Engineer: The target is a sulfurtransferase from a Legionellales bacterium: MIKEISSSEAYGILQESVDAVLIDVRTKMEYEYVGHPKDSIHIALKEPPEWKTFSSFVHDVSSLLKEKFPDVGDLPSIKIFLICRSGKRSSEAALLLEADGYKYLFNVYDGFEGDKNINGHRNLINGWRFSNLPWEQN

The starting nanobody, numbered sequentially like the target, is: EVQLVESGGGLVQAGGSLRLSCAASGSILSFDMQRWYRQAPGKQRELVASIFGEEFTFYVDSVKGRFTISRDNAENTLYLQMNSLKPEDTAVYYCWDSRGEGGDEGYWGQGTQVTVSS

Here is the predicted structure of the unmutated complex.
């Protein structure tokens, strides 16, 4: 089951949970230069120029979870929060993981930068950064 | 240029129903992702529901079980069926349609007012 959750709600749950992870599925360039949620793990769903979903994505998530939670016998029991720019790529990522048997999936629907306003600007309506949640950039 | 047009808003008493429609002018809706958002006075625009591909639907908890998002590709129209309406549902409702091959471009409609009286 996939839950739609705002960045603020996701942050609250992440602060209170021990078996939870925030995965940023944006491109490497977005993660590094635009910035990213503090303590998030980067696993890109797709990259330019192809913009095609990596066939390795689900495997890479599973490998990350095994490394991060070595004592958890049932990886599908871990809460996985997925974030991208404004919620589209993270929805696709959640669907791929659900199809692989993951059960506690959270889509951060407003993303890191959020939706564009009428003038085409992000970070002014919603999103992790708009909500003043902890974030970093390189 | 794609222009999204919402309709079906209005005034309704609590417990009532409304059906919102959204159509694209000069183009078709994508078969990728569409969403309904709402914005109440003084509040941030928030997600209400999403439809992704043909069968995957998302709802925020506050509307789950009461609202249904659907799409008729033959009519090029996105719908939001709103049942058991509450005064808290009062807002301007916006449709949103995904564009672009990288996946992050979207176009807003102009909004339609929904007012739920007690």
């Amino acid at each position: 089951m996939i839950k739609e959750i705002s960045s603020s709600e996701a942050y609250g749950i992440l602060q209170e949970s021990v078996d939870a992870v925030l995965i940023d599925v944006r491109t490497k360039m977005e993660y590094e230069y635009v910035g990213h949620p503090k303590d998030s793990i980067h696993i890109a769903l797709k990259e330019p120029p192809e913009w095609k979903t990596f066939s390795s994505f689900v495997h890479d998530v599973s490998s990350l979870l095994k490394e991060k939670f070595p004592d958890v016998g049932d990886l599908p029991s871990i809460k996985i929060f997925l974030i991208c720019r404004s919620g589209k790529r993270s929805s696709e990522a959640a669907l791929l993981l659900e199809a692989d048997g993951y059960k506690y999936l959270f889509n951060v629907y407003d993303g890191f930068e959020g939706d564009k306003n009428i003038n085409g600007h992000r970070n002014l309506i919603n999103g992790w950064r708009f909500s003043n949640l902890p974030w970093e950039q390189n | 240029e794609v222009q999204l047009v919402e309709s079906g808003g209005g005034l309704v008493q609590a417990g009532g129903s409304l059906r919102l429609s959204c159509a694209a002018s000069g183009s078709i809706l994508s078969f990728d992702m569409q969403r309904w958002y709402r914005q109440a006075p003084g509040k941030q625009r928030e997600l209400v529901a999403s439809i992704f591909g043909e069968e995957f639907t998302f709802y925020v908890d506050s509307v789950k079980g009461r609202f249904t998002i659907s799409r008729d590709n033959a009519e090029n129209t996105l719908y939001l069926q709103m049942n058991s309406l509450k005064p808290e549902d009062t807002a301007v409702y916006y449709c949103w349609d995904s564009r672009g091959e990288g996946g992050d471009e979207g176009y807003w409609g102009q909004g339609t007012q929904v007012t739920v009286s007690s």

Analyst: Every structure and outcome here is a model's prediction, plausible but unconfirmed by measurement.

Engineer: What does R35K/F56Y/S98Q/G103W do to the binder?

Analyst: It scores far below the start. Originally, the binder's Arg35 hydrogen-bonds to the backbone of target Ser86 and Tyr109, Phe56 rests on target Leu95, and Ser98 and Gly103 graze target Lys88. Lysine may not reproduce arginine's bonds, but the mutant has no reliable placement to inspect.

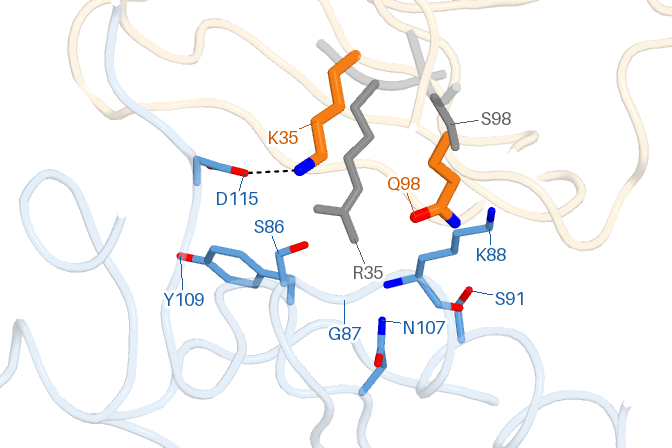
R35K and S98Q near target Ser86, Lys88 and Tyr109, with old side chains gray, new ones orange and target residues blue. The close-ups each come from a single predicted structure, whose polar contacts are dashed; some don't hold up in repeat predictions, and the text doesn't count them.

Engineer: And R35K/F52V/F56W/D104E?

Analyst: It is a far poorer predicted binder, with an uncertain pose. The starting Phe52 in CDR2 lies against the target's helical Glu92 and Leu95, while Asp104 in CDR3 forms salt bridges with target Arg85 and Arg89. Valine offers less surface and glutamate moves the charge, though neither is tested alone.

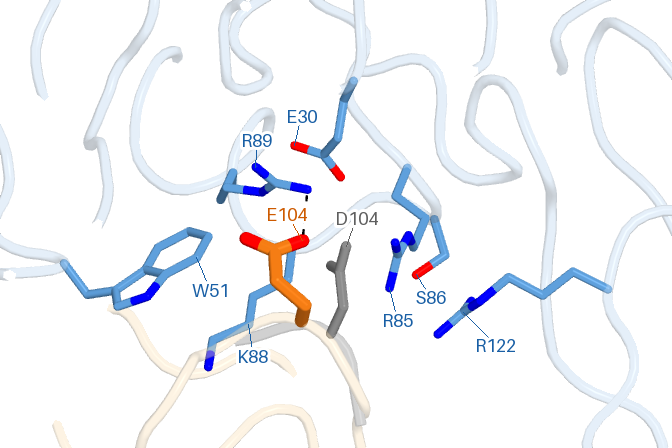
D104E near target Arg85 and Arg89.

Engineer: How about F56L/S98T/G103A?

Analyst: This ranks much worse than the start. Leucine replaces the ring on target Leu95, and two CDR3 residues near target Lys88 grow slightly. The model cannot place this mutant dependably, so the cause is unclear.

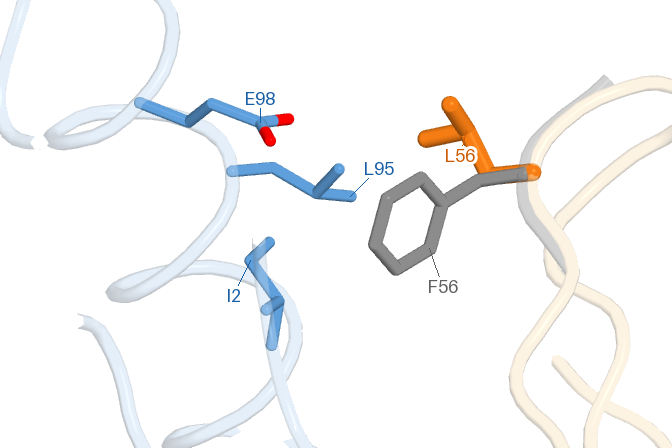
F56L, laid onto the earlier design's pose, near target Ile2 and Leu95.

Engineer: What about F58Y alone?

Analyst: It is predicted to weaken binding greatly. The binder's Phe58, in CDR2, sits against target Ile2, Glu4 and Ser91. One added hydroxyl leaves the docking uncertain, and the contacts don't reveal why.

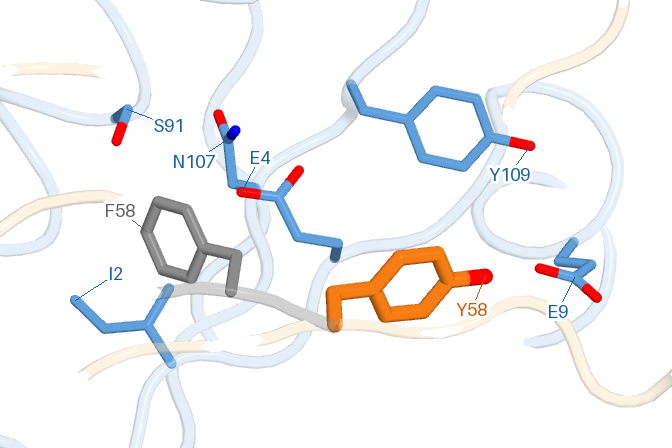
F58Y near target Ile2, Glu4 and Ser91.

Engineer: And D32G/F58D/S98G?

Analyst: That falls far below the start, without a trustworthy pose. Glycine cannot make the CDR1 salt bridge from Asp32 to target Lys88, and aspartate at 58 swaps a ring for a negative charge near target Glu4. Either could contribute.

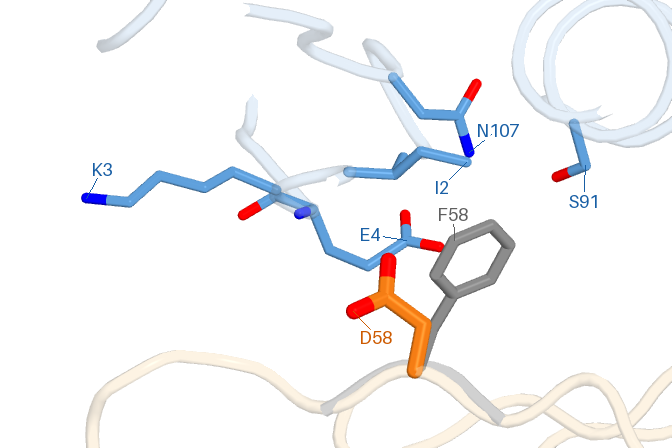
F58D, laid onto the earlier design's pose, near target Ile2 and Glu4.

Engineer: What happens with M33L/E105D/G106Q?

Analyst: It ranks better and becomes the best design so far. Leu33 packs against target Lys88 as methionine did, and position 105 still only brushes target Lys116. Gly106 had no lasting contact, whereas Gln106 hydrogen-bonds to target Ser86, Asp115 and the Lys116 backbone. Its amide, both donor and acceptor, plausibly suits these polar loops, although the mutations share the credit. The binder's Ser50, Trp96 and Gly100 also gain contacts, while Gln44 and Asp104 lose some packing.

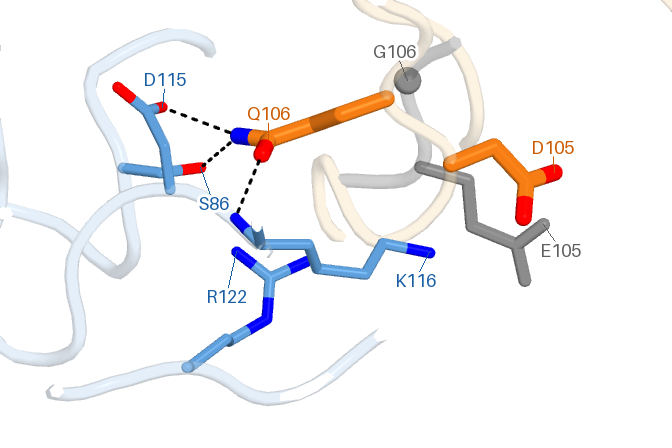
G106Q and E105D near target Ser86, Asp115 and Lys116.

Engineer: Building on that, G53W/F58K/D104W?

Analyst: It ranks about level, so it isn't kept. Trp53 reaches target Glu92, where glycine made no stable contact, and Lys58 adds target Ile2 to the existing Glu4 contact. Position 104 holds target Lys116 through its backbone, which tryptophan preserves. Hydrogen bonds from the binder's Ser50 and Gly102 disappear, perhaps offsetting the gains.

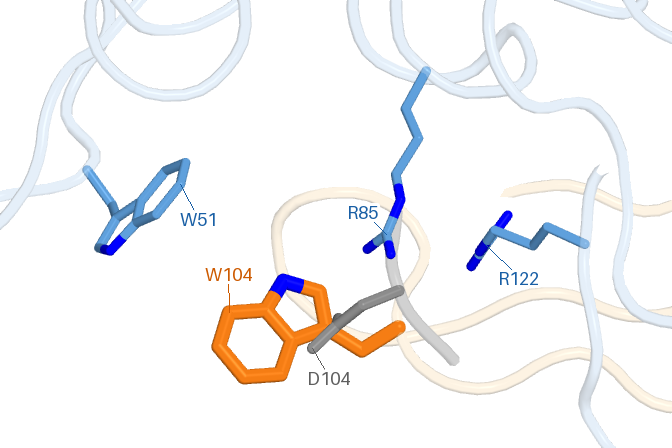
D104W near target Trp51, Arg85 and Arg122.

Engineer: What does E101M do?

Analyst: Predicted binding is essentially unchanged, and the binder keeps Glu101. Methionine gives up the salt bridge to target Lys46 but still lies against target Trp51, while the binder's Asp104 gains a bridge to target Arg85. The Lys46 pairing therefore looks dispensable here.

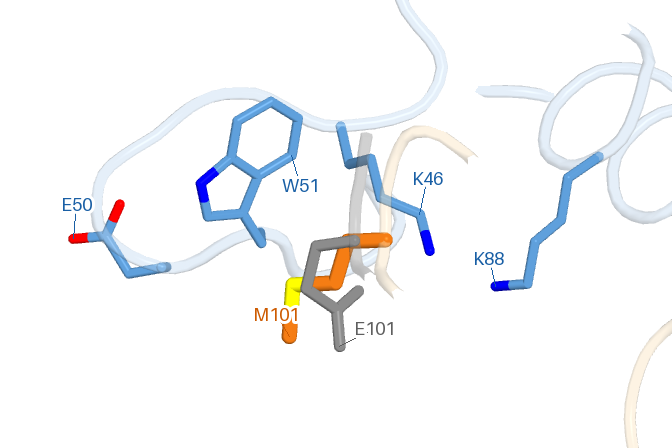
E101M near target Lys46 and Trp51.

Engineer: And L33K/F56L/E101G?

Analyst: It scores far below the best design so far and finds no convincing pose. Lysine at 33 could repel target Lys88, where leucine packed. The mutant also loses the ring on target Ile2 and Leu95 and the side chain on target Lys46 and Trp51.

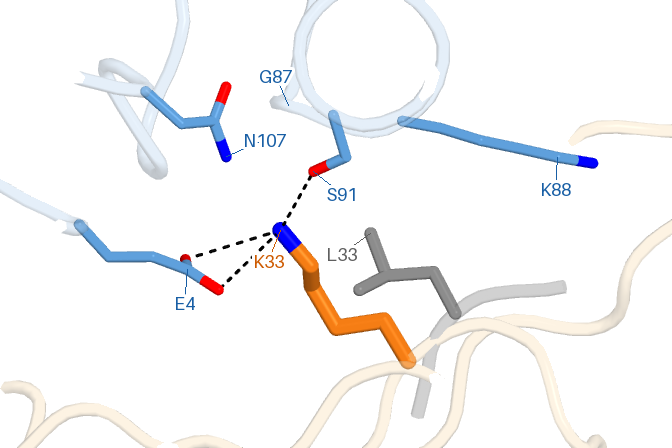
L33K near target Lys88 and Ser91.

Engineer: How does G102I fare?

Analyst: It is a better predicted binder and is carried forward. Gly102 offered a backbone hydrogen bond to target Arg89; isoleucine instead packs against that arginine and target Trp51. Covering their nonpolar surfaces apparently outweighs losing the binder's Glu101 salt bridge and Gly103's backbone bond to target Arg122.

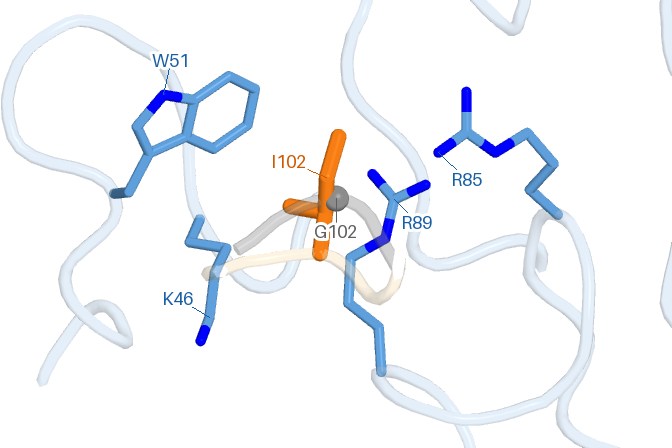
G102I near target Trp51 and Arg89.

Engineer: Then I102F?

Analyst: It ranks worse, so isoleucine stays. Phenylalanine keeps the contact with target Trp51 but loses Arg89, although the binder's Phe56 picks up target Ile2. A compact, branched side chain seems to fit this spot better than a flat ring.

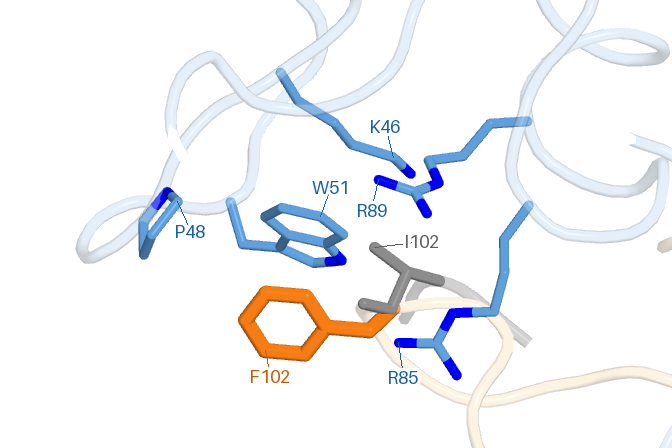
I102F near target Trp51 and Arg89.

Engineer: What about D32N/R35Y/D105A?

Analyst: This is a much poorer predicted binder, with no credible placement. Asparagine removes the charge paired with target Lys88, and tyrosine replaces the arginine bonded to the backbone of target Ser86 and Tyr109. Position 105 had little contact to lose. I suspect Arg35 matters, but it never changes alone.

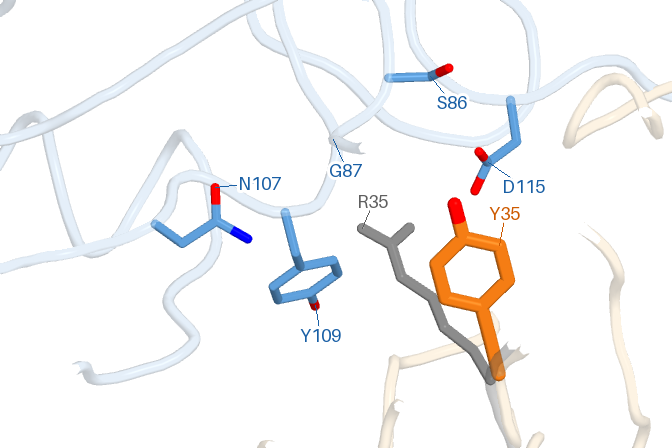
R35Y, laid onto the earlier design's pose, near target Ser86 and Tyr109.

Engineer: And D32E/F56V/E101Y/I102E?

Analyst: It ranks far below the best design so far. The binder's Glu32, Val56 and Tyr101 keep their predecessors' partners, target Lys88, Leu95 and Trp51 respectively. Glu102 retains isoleucine's packing and adds salt bridges to target Lys46 and Arg89, while the binder's Arg35 stops packing against target Tyr109. These contacts don't account for so large a drop.

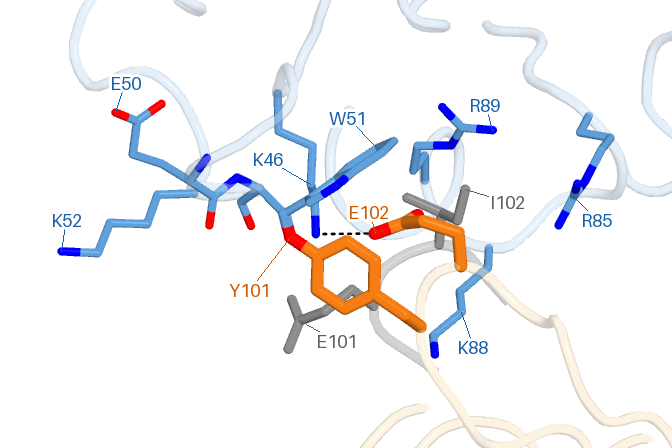
I102E and E101Y near target Lys46, Trp51 and Arg89.

Engineer: What comes of D32N/S50N/F56Y/F58Y?

Analyst: It is predicted to strengthen binding and becomes the best design so far. Asn32 lets go of target Lys88, but CDR2 gathers around Glu4 on the target's strand. Asn50 keeps serine's hydrogen bond to it and adds packing. Tyr56 bonds to it too, retaining target Leu95 and adding Ile2. Tyr58 trades target Ile2 and Leu95 for Lys3 and a bond to the Glu4 backbone. The binder's Glu101 also regains its salt bridge.

Neutral donors plausibly suit that glutamate. Yet F58Y alone scored far below the starting design, so its effect seems to depend on the surrounding sequence.

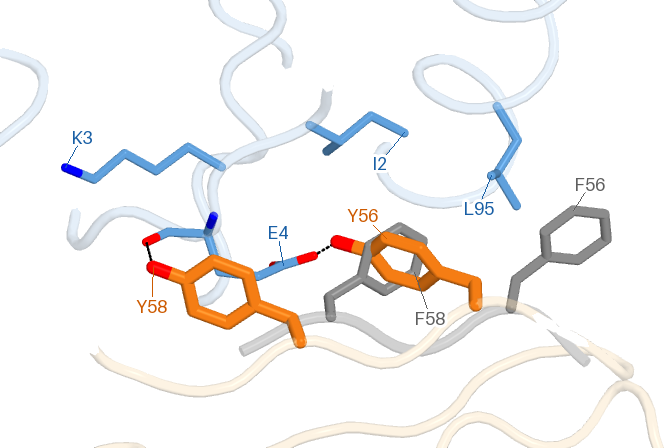
F58Y and F56Y near target Ile2, Lys3, Glu4 and Leu95.

Engineer: From there, F52I/Y58H/E101V?

Analyst: It scores much lower. Phe52 covered target Ser91, Glu92 and Leu95, whereas isoleucine only skims Ser91 and Leu95. His58 lacks tyrosine's bond to the target's Glu4 backbone, and the binder's Tyr56 loses its Glu4 bond too. Val101 keeps target Trp51 but drops Lys46. Since E101M was tolerated earlier, the CDR2 losses seem the likelier cause.

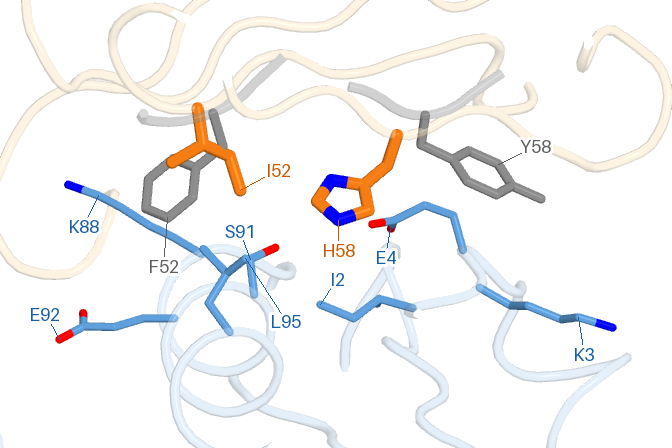
Y58H and F52I near target Glu4, Ser91, Glu92 and Leu95.

Engineer: What does G103Y do?

Analyst: It is predicted to weaken binding, so glycine stays. Gly103 lightly touches target Arg85, Ser86, Lys88 and Arg122, while tyrosine finds no consistent partner. The binder's Glu101 loses target Lys46 and its packing on Trp51, despite a new backbone bond there. The added bulk probably reshapes CDR3.

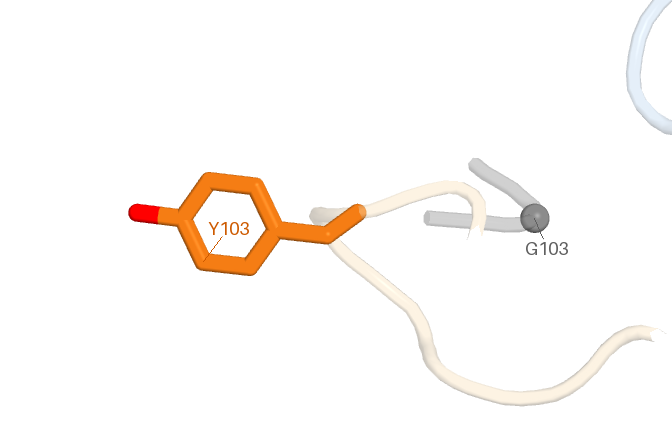
G103Y, with the old binder laid onto the new pose and no target residue close enough to draw.

Engineer: And N50K/F52N/E101K?

Analyst: It ranks far worse, and its pose is unresolved. The mutations replace the amide bonded to target Glu4, remove the ring from the target's helix, and put a positive charge where glutamate paired with target Lys46. Their separate effects are unknown.

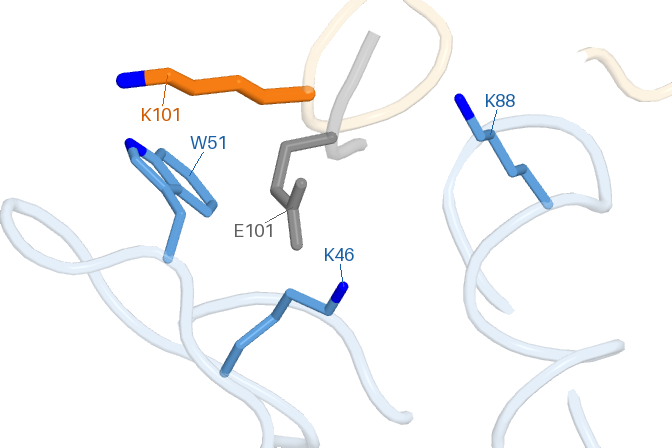
E101K near target Lys46 and Trp51.

Engineer: Which design comes out best overall?

Analyst: The one carrying D32N/M33L/S50N/F56Y/F58Y/G102I/E105D/G106Q. It ranks far better than the start, and its predicted interface is confident.

Its sequence is: EVQLVESGGGLVQAGGSLRLSCAASGSILSFNLQRWYRQAPGKQRELVANIFGEEYTYYVDSVKGRFTISRDNAENTLYLQMNSLKPEDTAVYYCWDSRGEIGDDQYWGQGTQVTVSS

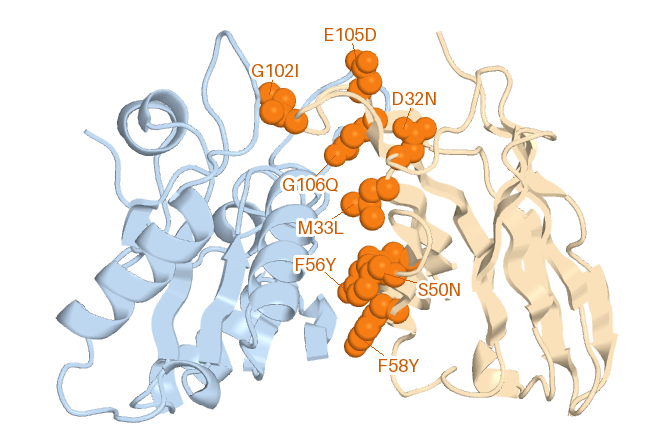
The final complex, target pale blue and binder pale orange, with side chains that differ from the start as orange spheres.

Engineer: What does this target want from a binder?

Analyst: The predictions favor aromatic packing and neutral hydrogen-bond donors in CDR2: Phe52 on the target's helix, with Asn50, Tyr56 and Tyr58 together around target Glu4. In CDR3, they favor branched, nonpolar Ile102 against target Trp51 and Arg89, a small Gly103, and Gln106 joining the binder's Tyr37, Trp96 and Trp108 around target Asp115. In CDR1, Leu33 packs against target Lys88 and Arg35 holds target Tyr109.

They argue against rings at binder positions 102 and 103, and against F58Y alone in the starting sequence. Replacing Arg35 or Phe52, or shrinking the ring at 56, always accompanies a large drop, though only in combined mutants. Salt bridges are a poor guide: the final design does without Asp32's, and a mutant that adds them at 102 scores far lower.